A nanobody against a periplasmic protein from Campylobacter concisus

The surface covered by this nanobody was made mostly of beta strands, with adjoining loops and a little helix. It belongs to a periplasmic protein from Campylobacter concisus, of which the sequence here may be a single domain. All the structures and outcomes described were computed, and none was measured.

Target: MNKIRFLVMLLFIVCSTYAKDINLTGFYKNEPCNISIEITKNTNKAKYFYKIVDNNQTKSQGYISSIKSNGEGEFYIKFKKIDGMYENGSIVIQNYGNSMNEYNHFEDCDSKYLKFDK

Starting nanobody: QVQLQESGGGLVQAGGSLRLSCAVSGSVFGIPGAGWYRQAPGKQREFVASIDFGGSTKYRDSVKGRFTISRDNAKNTVYLQMNSLKPEDTAVYYCNAYAFPRGSSTVDEPYWGQGTQVTVSS

The two are predicted to dock like this:
Amino acid sequence: MNKIRFLVMLLFIVCSTYAKDINLTGFYKNEPCNISIEITKNTNKAKYFYKIVDNNQTKSQGYISSIKSNGEGEFYIKFKKIDGMYENGSIVIQNYGNSMNEYNHFEDCDSKYLKFDK
Amino acid sequence: QVQLQESGGGLVQAGGSLRLSCAVSGSVFGIPGAGWYRQAPGKQREFVASIDFGGSTKYRDSVKGRFTISRDNAKNTVYLQMNSLKPEDTAVYYCNAYAFPRGSSTVDEPYWGQGTQVTVSS
Repeated sequence: MNKIRFLVMLLFIVCSTYAKDINLTGFYKNEPCNISIEITKNTNKAKYFYKIVDNNQTKSQGYISSIKSNGEGEFYIKFKKIDGMYENGSIVIQNYGNSMNEYNHFEDCDSKYLKFDK
Repeated sequence: QVQLQESGGGLVQAGGSLRLSCAVSGSVFGIPGAGWYRQAPGKQREFVASIDFGGSTKYRDSVKGRFTISRDNAKNTVYLQMNSLKPEDTAVYYCNAYAFPRGSSTVDEPYWGQGTQVTVSS
């Protein structure tokens, strides 16, 4: 009885710690499509600023509007209208949608999912 | 090398339930997009369900309300919960999923599994 309660409490603590300790700052690159994401943290706020550059031109920039943990070390991130997922030091972006929600964020890049590495 | 393996198929009476699993092996960054398709003898493969990057789902009209697609990125697994099964649901069910092969930063096409048989008796 007591061992089971203690184990469950430990699992909750570990999950909370990982969710609070994420650091998104850095420079992330997708080499095939020549796209980069630079994320910095405002010293006056607990908010991240991002800048996405597509072939040497700024595509999007601003404060990250949403960061949602799935509890497994993966974070869903919104760069305004661009959806991303952070895991293990990399960011993945969905470049284009489907027939019910059509969009294409990076027109010169034909891939559906793009992984950006430091 | 990325591979998909379906499981959980079998024989079930009409009105019953089955849960299909699709295990994705290899190096993946979660499962950003996945789907289920089915093919009955003598018919073309047809769409059943999909789940996109943000968790939005899409279903074939004939399965809406009965089938639920989900994923568990910690286990690299995609699921299809099938309730209120009907004889017309009988088919080989295939999963697909997007994944990044080793050394790749882009994915255009999903990987496909080999299929699992679902048979619904009346």

Residues are numbered sequentially along each chain, without an antibody numbering scheme. In the starting model, the binder's CDR3 ran alongside the target's stretch from S111 to K115, making backbone hydrogen bonds. CDR1 lay against the target's E87, V92, Y113 and K115, while CDR2 reached over its D83, G84 and M85. Every mutation below was in the binder, and each design was built from, and compared with, the best design so far.

Introduced into the starting nanobody, G30S and P32E produced a large loss in predicted binding. In CDR1, G30 had only grazed the target's E87, and P32 had rested on its Y113. The mutant could not be placed reliably. Losing glycine's flexibility or putting a charge near E87 might have hurt, but the two mutations could not be judged separately.

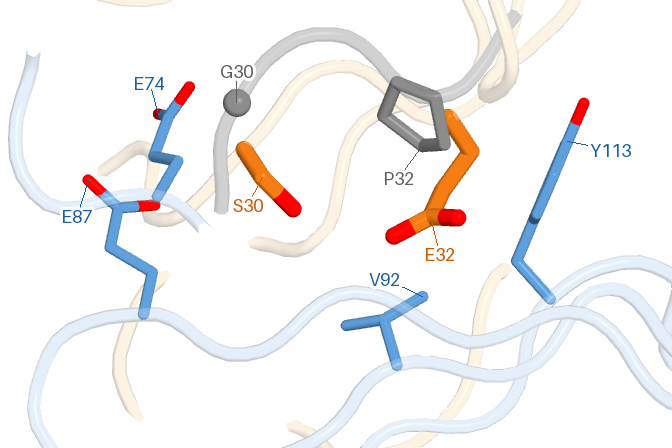
G30S and P32E, overlaid on the earlier pose near target E87, V92 and Y113, with old side chains gray, new ones orange and target residues blue. In every panel, a dashed line is a polar contact in that particular model; the text follows the consensus of the predictions, so the two can differ.

The predicted outcome for F100M, again with the starting nanobody as the comparison, was a loss. This CDR3 phenylalanine had sat against the target's V92, Y113, L114 and K115, and with methionine the binding mode became uncertain. Both are hydrophobic, so the broad, rigid shape of the ring probably mattered.

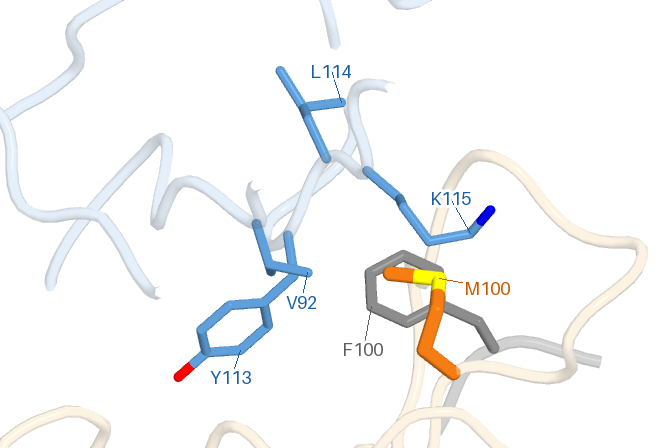
F100M beside target V92, Y113, L114 and K115.

Once F29L, V107D and D108L were in the sequence, predicted affinity was far lower. F29 in CDR1 had covered the target's E87, S90, V92 and K115. In CDR3, V107 had made backbone hydrogen bonds with the target's K112 and Y113, and D108 had hydrogen-bonded to its S111. No dependable complex emerged. Aspartate suits an extended backbone less well than valine, and leucine has no polar side chain to offer S111, so there were several possible causes.

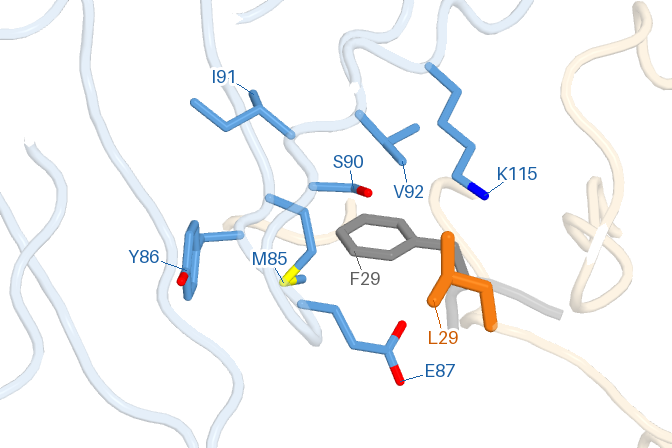
F29L beside target E87, S90, V92 and K115.

Where F53M and G54F were made in CDR2, modelled affinity climbed. F53 had spanned the target's D83, G84, M85, V92, Q94 and Y113, while G54 had made no lasting contact. Now M53 lay against V92, I93, Q94 and Y113, and F54 took over D83, G84 and M85 and also reached Y76. The binder's F29 picked up the target's N88 as well. Two side chains apparently covered this patch better than one, with the new ring lying where the target's glycine left room. Both mutations were carried forward.

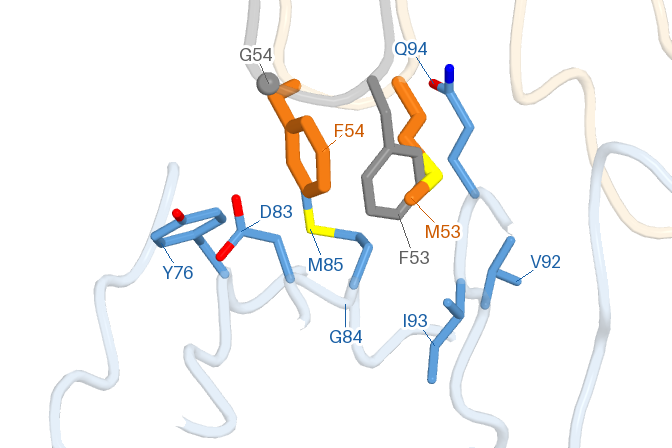
F53M and G54F with target Y76, D83, G84, M85, V92, I93 and Q94.

Predicted binding under G33E was improved. The CDR1 glycine had merely brushed the target's Y113. Glutamate rested against that tyrosine, hydrogen-bonded to it and formed a salt bridge with the target's K112, while the binder's M53 exchanged target Q94 for M85. As the only mutation, G33E earned the credit, most likely because a carboxylate suited the neighboring lysine and tyrosine. It joined the best design so far.

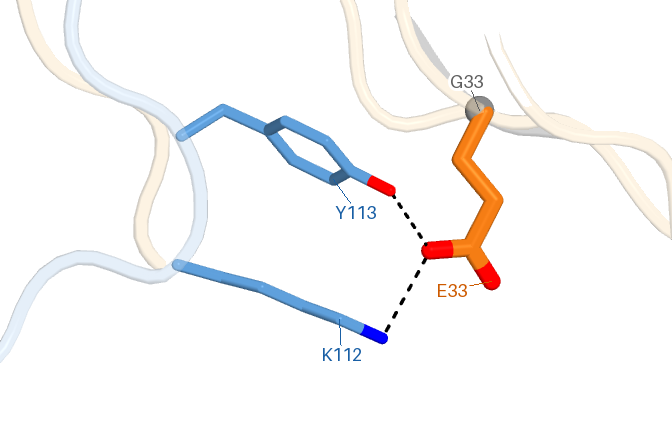
G33E with target K112 and Y113.

Introduced into that design, D52T and F54R produced a loss in computed binding. Position 52 in CDR2 had no persistent contact with the target as either residue. R54 still touched the target's Y76 and M85 but gave up D83 and G84, and M53 lost the target's I93. Arginine formed no salt bridge with D83 and seemed a poorer cover than the phenyl ring, although D52T could have affected the loop indirectly.

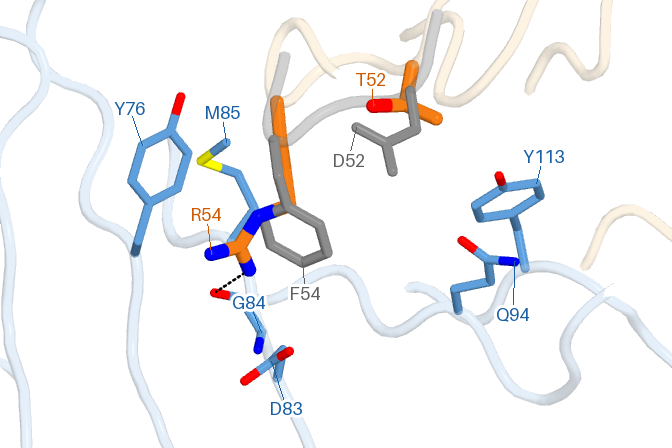
D52T and F54R near target Y76, D83, G84 and M85.

For F100R with S105M, the predicted outcome was a large loss, and the nanobody sat differently on the target. R100 left the target's V92, L114 and K115, lying instead against M85 and Y113 and forming a salt bridge with E87. S105, also in CDR3, had made backbone hydrogen bonds to the target's N30 and K115. M105 moved onto the patch that F100 had held and paired its backbone with Y113. The new salt bridge evidently did not make up for the rearranged loop.

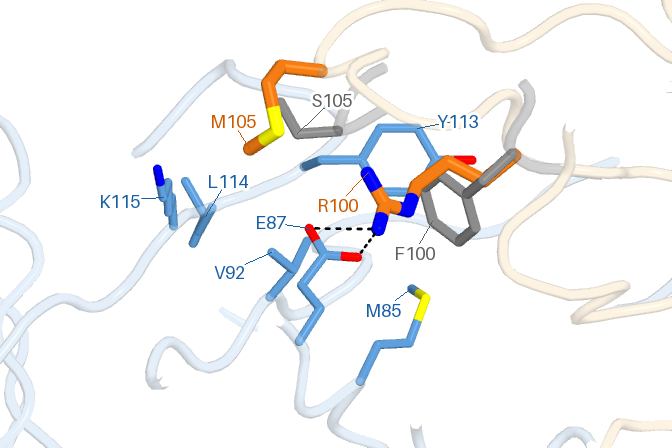
F100R and S105M with target M85, E87, V92, Y113, L114 and K115, the old binder overlaid on the new pose.

Once F100M alone was placed in the best design so far, which now carried M53, F54 and E33, predicted affinity was much lower. Methionine kept the target's V92 and Y113 but lost L114 and K115, while the binder's F29 regained contact with V92. This suggested that methionine could cover only part of the phenylalanine's site, and it agreed with the earlier result for the same mutation.

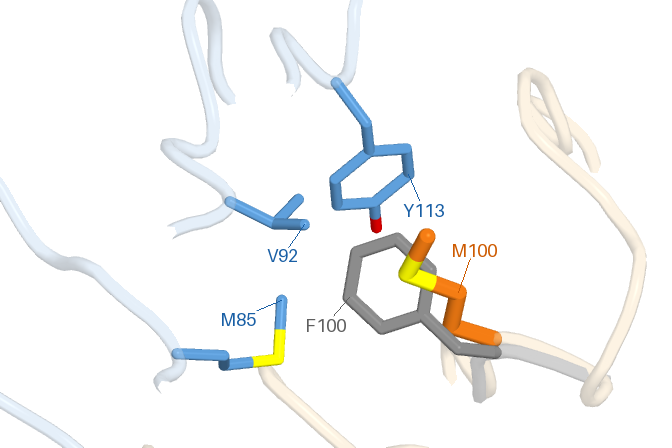
F100M near target M85, V92 and Y113, the old binder overlaid on the new pose.

Where E33I, S104G and S105F were made, modelled affinity fell sharply, and the complex had no well-defined arrangement. Isoleucine could not supply E33's salt bridge to the target's K112 or its hydrogen bond to Y113. In CDR3, S104 had only skimmed the target's K115, but S105 had been bonded to N30 and K115, where a bulky ring may have been hard to accommodate. The individual costs remained unknown.

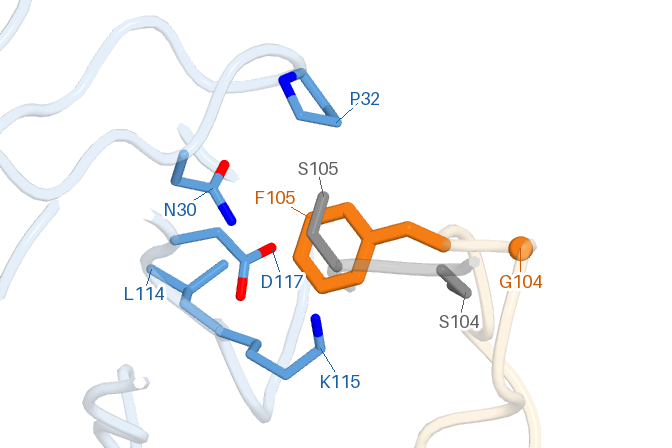
S104G and S105F, overlaid on the earlier pose near target N30, P32, K115 and D117.

Predicted binding under D108P was severely impaired. The CDR3 aspartate had touched and hydrogen-bonded to the target's S111, and the proline variant gave no trustworthy placement. Proline removes both the carboxylate and the backbone NH and restricts the chain, so it may also have disturbed the pairing made by the binder's neighboring V107.

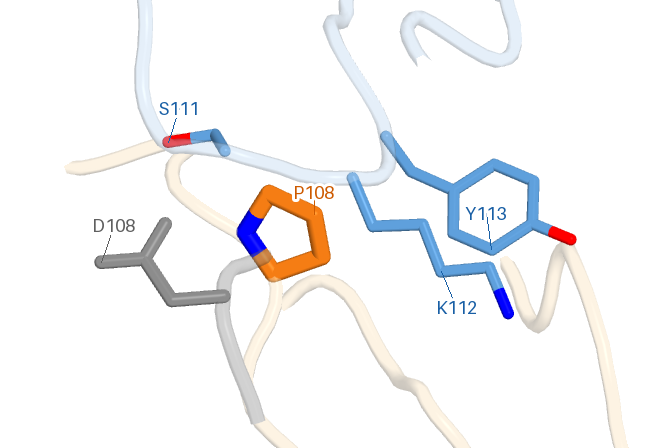
D108P, overlaid on the earlier pose beside target S111, K112 and Y113.

Introduced into the best design so far, F100D, S104T and T106V produced a large drop in computed binding. S104 had been peripheral, and T106 had rested on the target's P32 and S111. The new contacts could not be established. A short, charged aspartate on F100's largely nonpolar site was the likeliest problem, though the other two CDR3 mutations may have contributed.

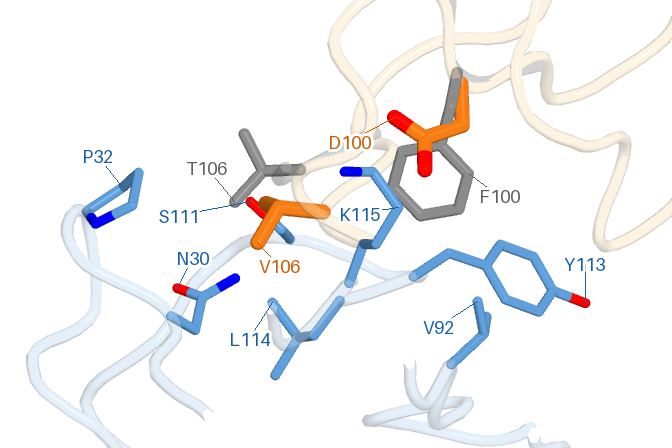
F100D and T106V, overlaid on the earlier pose near target P32, V92, S111, Y113 and K115.

The predicted outcome for S105G with T106P was a heavy loss, with no convincing docked structure. These residues had held CDR3 against the target's N30, P32, S111 and K115, partly through backbone hydrogen bonds. Glycine loosens a chain and proline constrains it, and either might have disfavored the shape those bonds required.

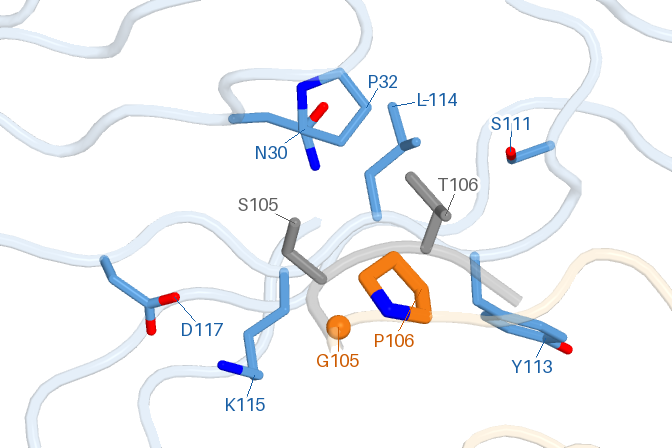
S105G and T106P, overlaid on the earlier pose near target N30, P32, S111 and K115.

Once F54Y, F100L and V107F were present, predicted affinity was far lower and the binder's position was uncertain. The mutations added a hydroxyl to the ring over the target's Y76 and D83 to M85, removed the ring over V92 and Y113, and enlarged the residue paired with K112 and Y113. Given the methionine results, F100L was a reasonable suspect, so this design said little about tyrosine at 54.

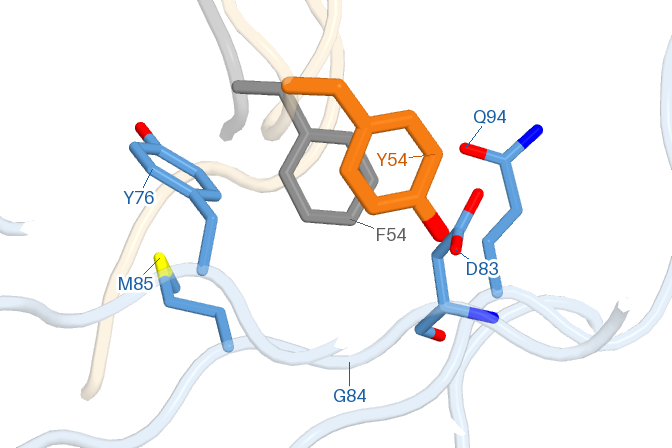
F54Y beside target Y76, D83, G84, M85 and Q94.

Where P32L, K58N and S105T were made, modelled affinity rose. The binder's L32 rested on the target's Y113, as proline had. In CDR2, position 58 stayed marginal, grazing the target's N98 before and M100 afterward. T105 kept serine's backbone hydrogen bonds to the target's N30 and K115. Elsewhere, F29 gained the target's V92 and framework N73 hydrogen-bonded to its E74. Threonine's liking for extended backbones may have helped, but the contacts did not single out a cause. All three were carried forward.

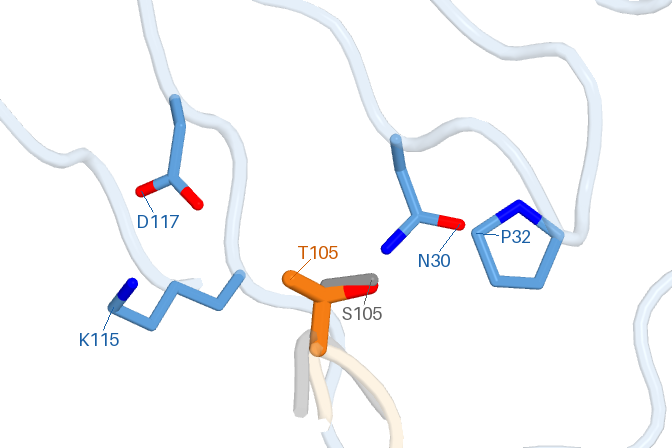
S105T with target N30, P32, K115 and D117.

Predicted binding under F29R and F100E was greatly impaired, and no reliable pose remained. The two phenylalanines had both lain against the target's V92 and K115. The target's E87 and K115 might have offered partners for the new charges, but any such attraction apparently fell short of replacing two rings on a shared nonpolar surface.

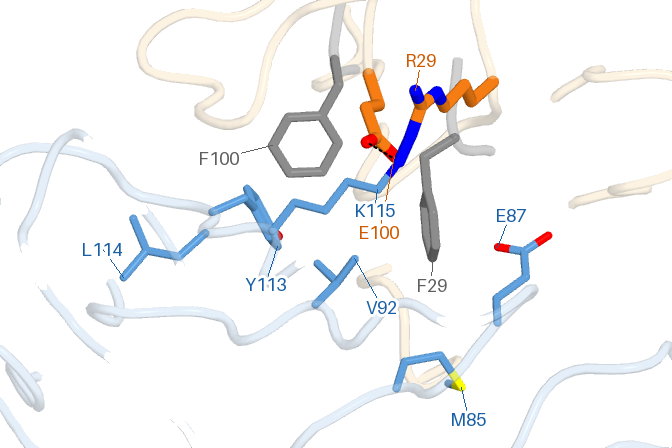
F29R and F100E near target E87, V92, Y113, L114 and K115.

Introduced into the best design so far, Y98D and D108W produced a steep loss in predicted binding. Y98 in CDR3 had leaned on the target's K112 and Y113, and D108 had hydrogen-bonded to its S111. With the interface unresolved, the missing tyrosine ring and the bulky tryptophan were both plausible explanations.

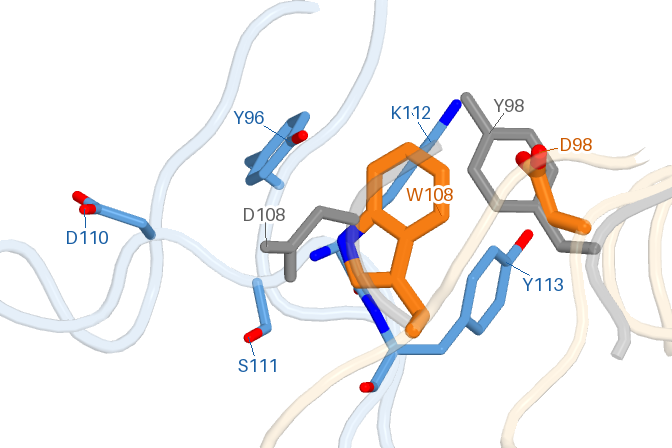
Y98D and D108W, overlaid on the earlier pose near target S111, K112 and Y113.

The best design overall carried P32L, G33E, F53M, G54F, K58N and S105T. It was predicted to bind far better than the starting nanobody, and its interface was modelled with confidence.

Final nanobody: QVQLQESGGGLVQAGGSLRLSCAVSGSVFGILEAGWYRQAPGKQREFVASIDMFGSTNYRDSVKGRFTISRDNAKNTVYLQMNSLKPEDTAVYYCNAYAFPRGSTTVDEPYWGQGTQVTVSS

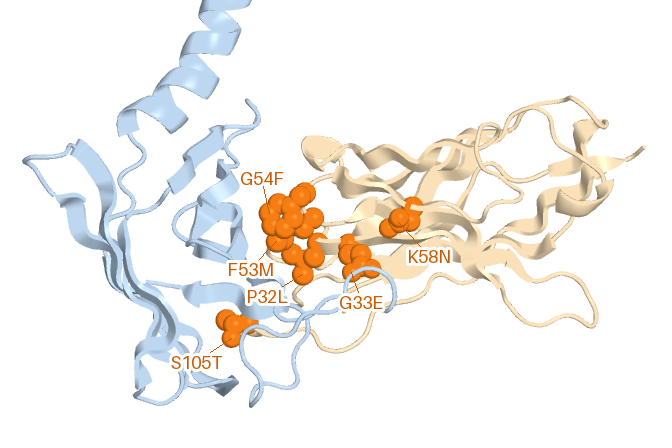
The whole final complex, with the target pale blue, the binder pale orange and the side chains that differ from the start as orange spheres.

The predictions favored a binder that surrounded the target's Y113 and paired with the backbone from K112 to K115. The clearest side-chain preferences were phenylalanine at binder position 100, over the target's V92 and Y113 to K115, and glutamate at 33, facing its K112 and Y113. In CDR2, they favored methionine at 53 together with phenylalanine at 54, covering the target's V92, Y76 and D83 to M85. In CDR3, they favored a small serine or threonine at 105, followed by T106 and V107, with D108 bonded to the target's S111. The binder's F29, L32 and Y98 added nonpolar contact, although none was tested alone.

The predictions argued most directly against methionine at 100 and proline at 108. With less certainty, because those mutations came in groups, they also disfavored charges in place of the interface's aromatic rings, and glycine, proline or bulky side chains within the CDR3 segment that followed the target's strand.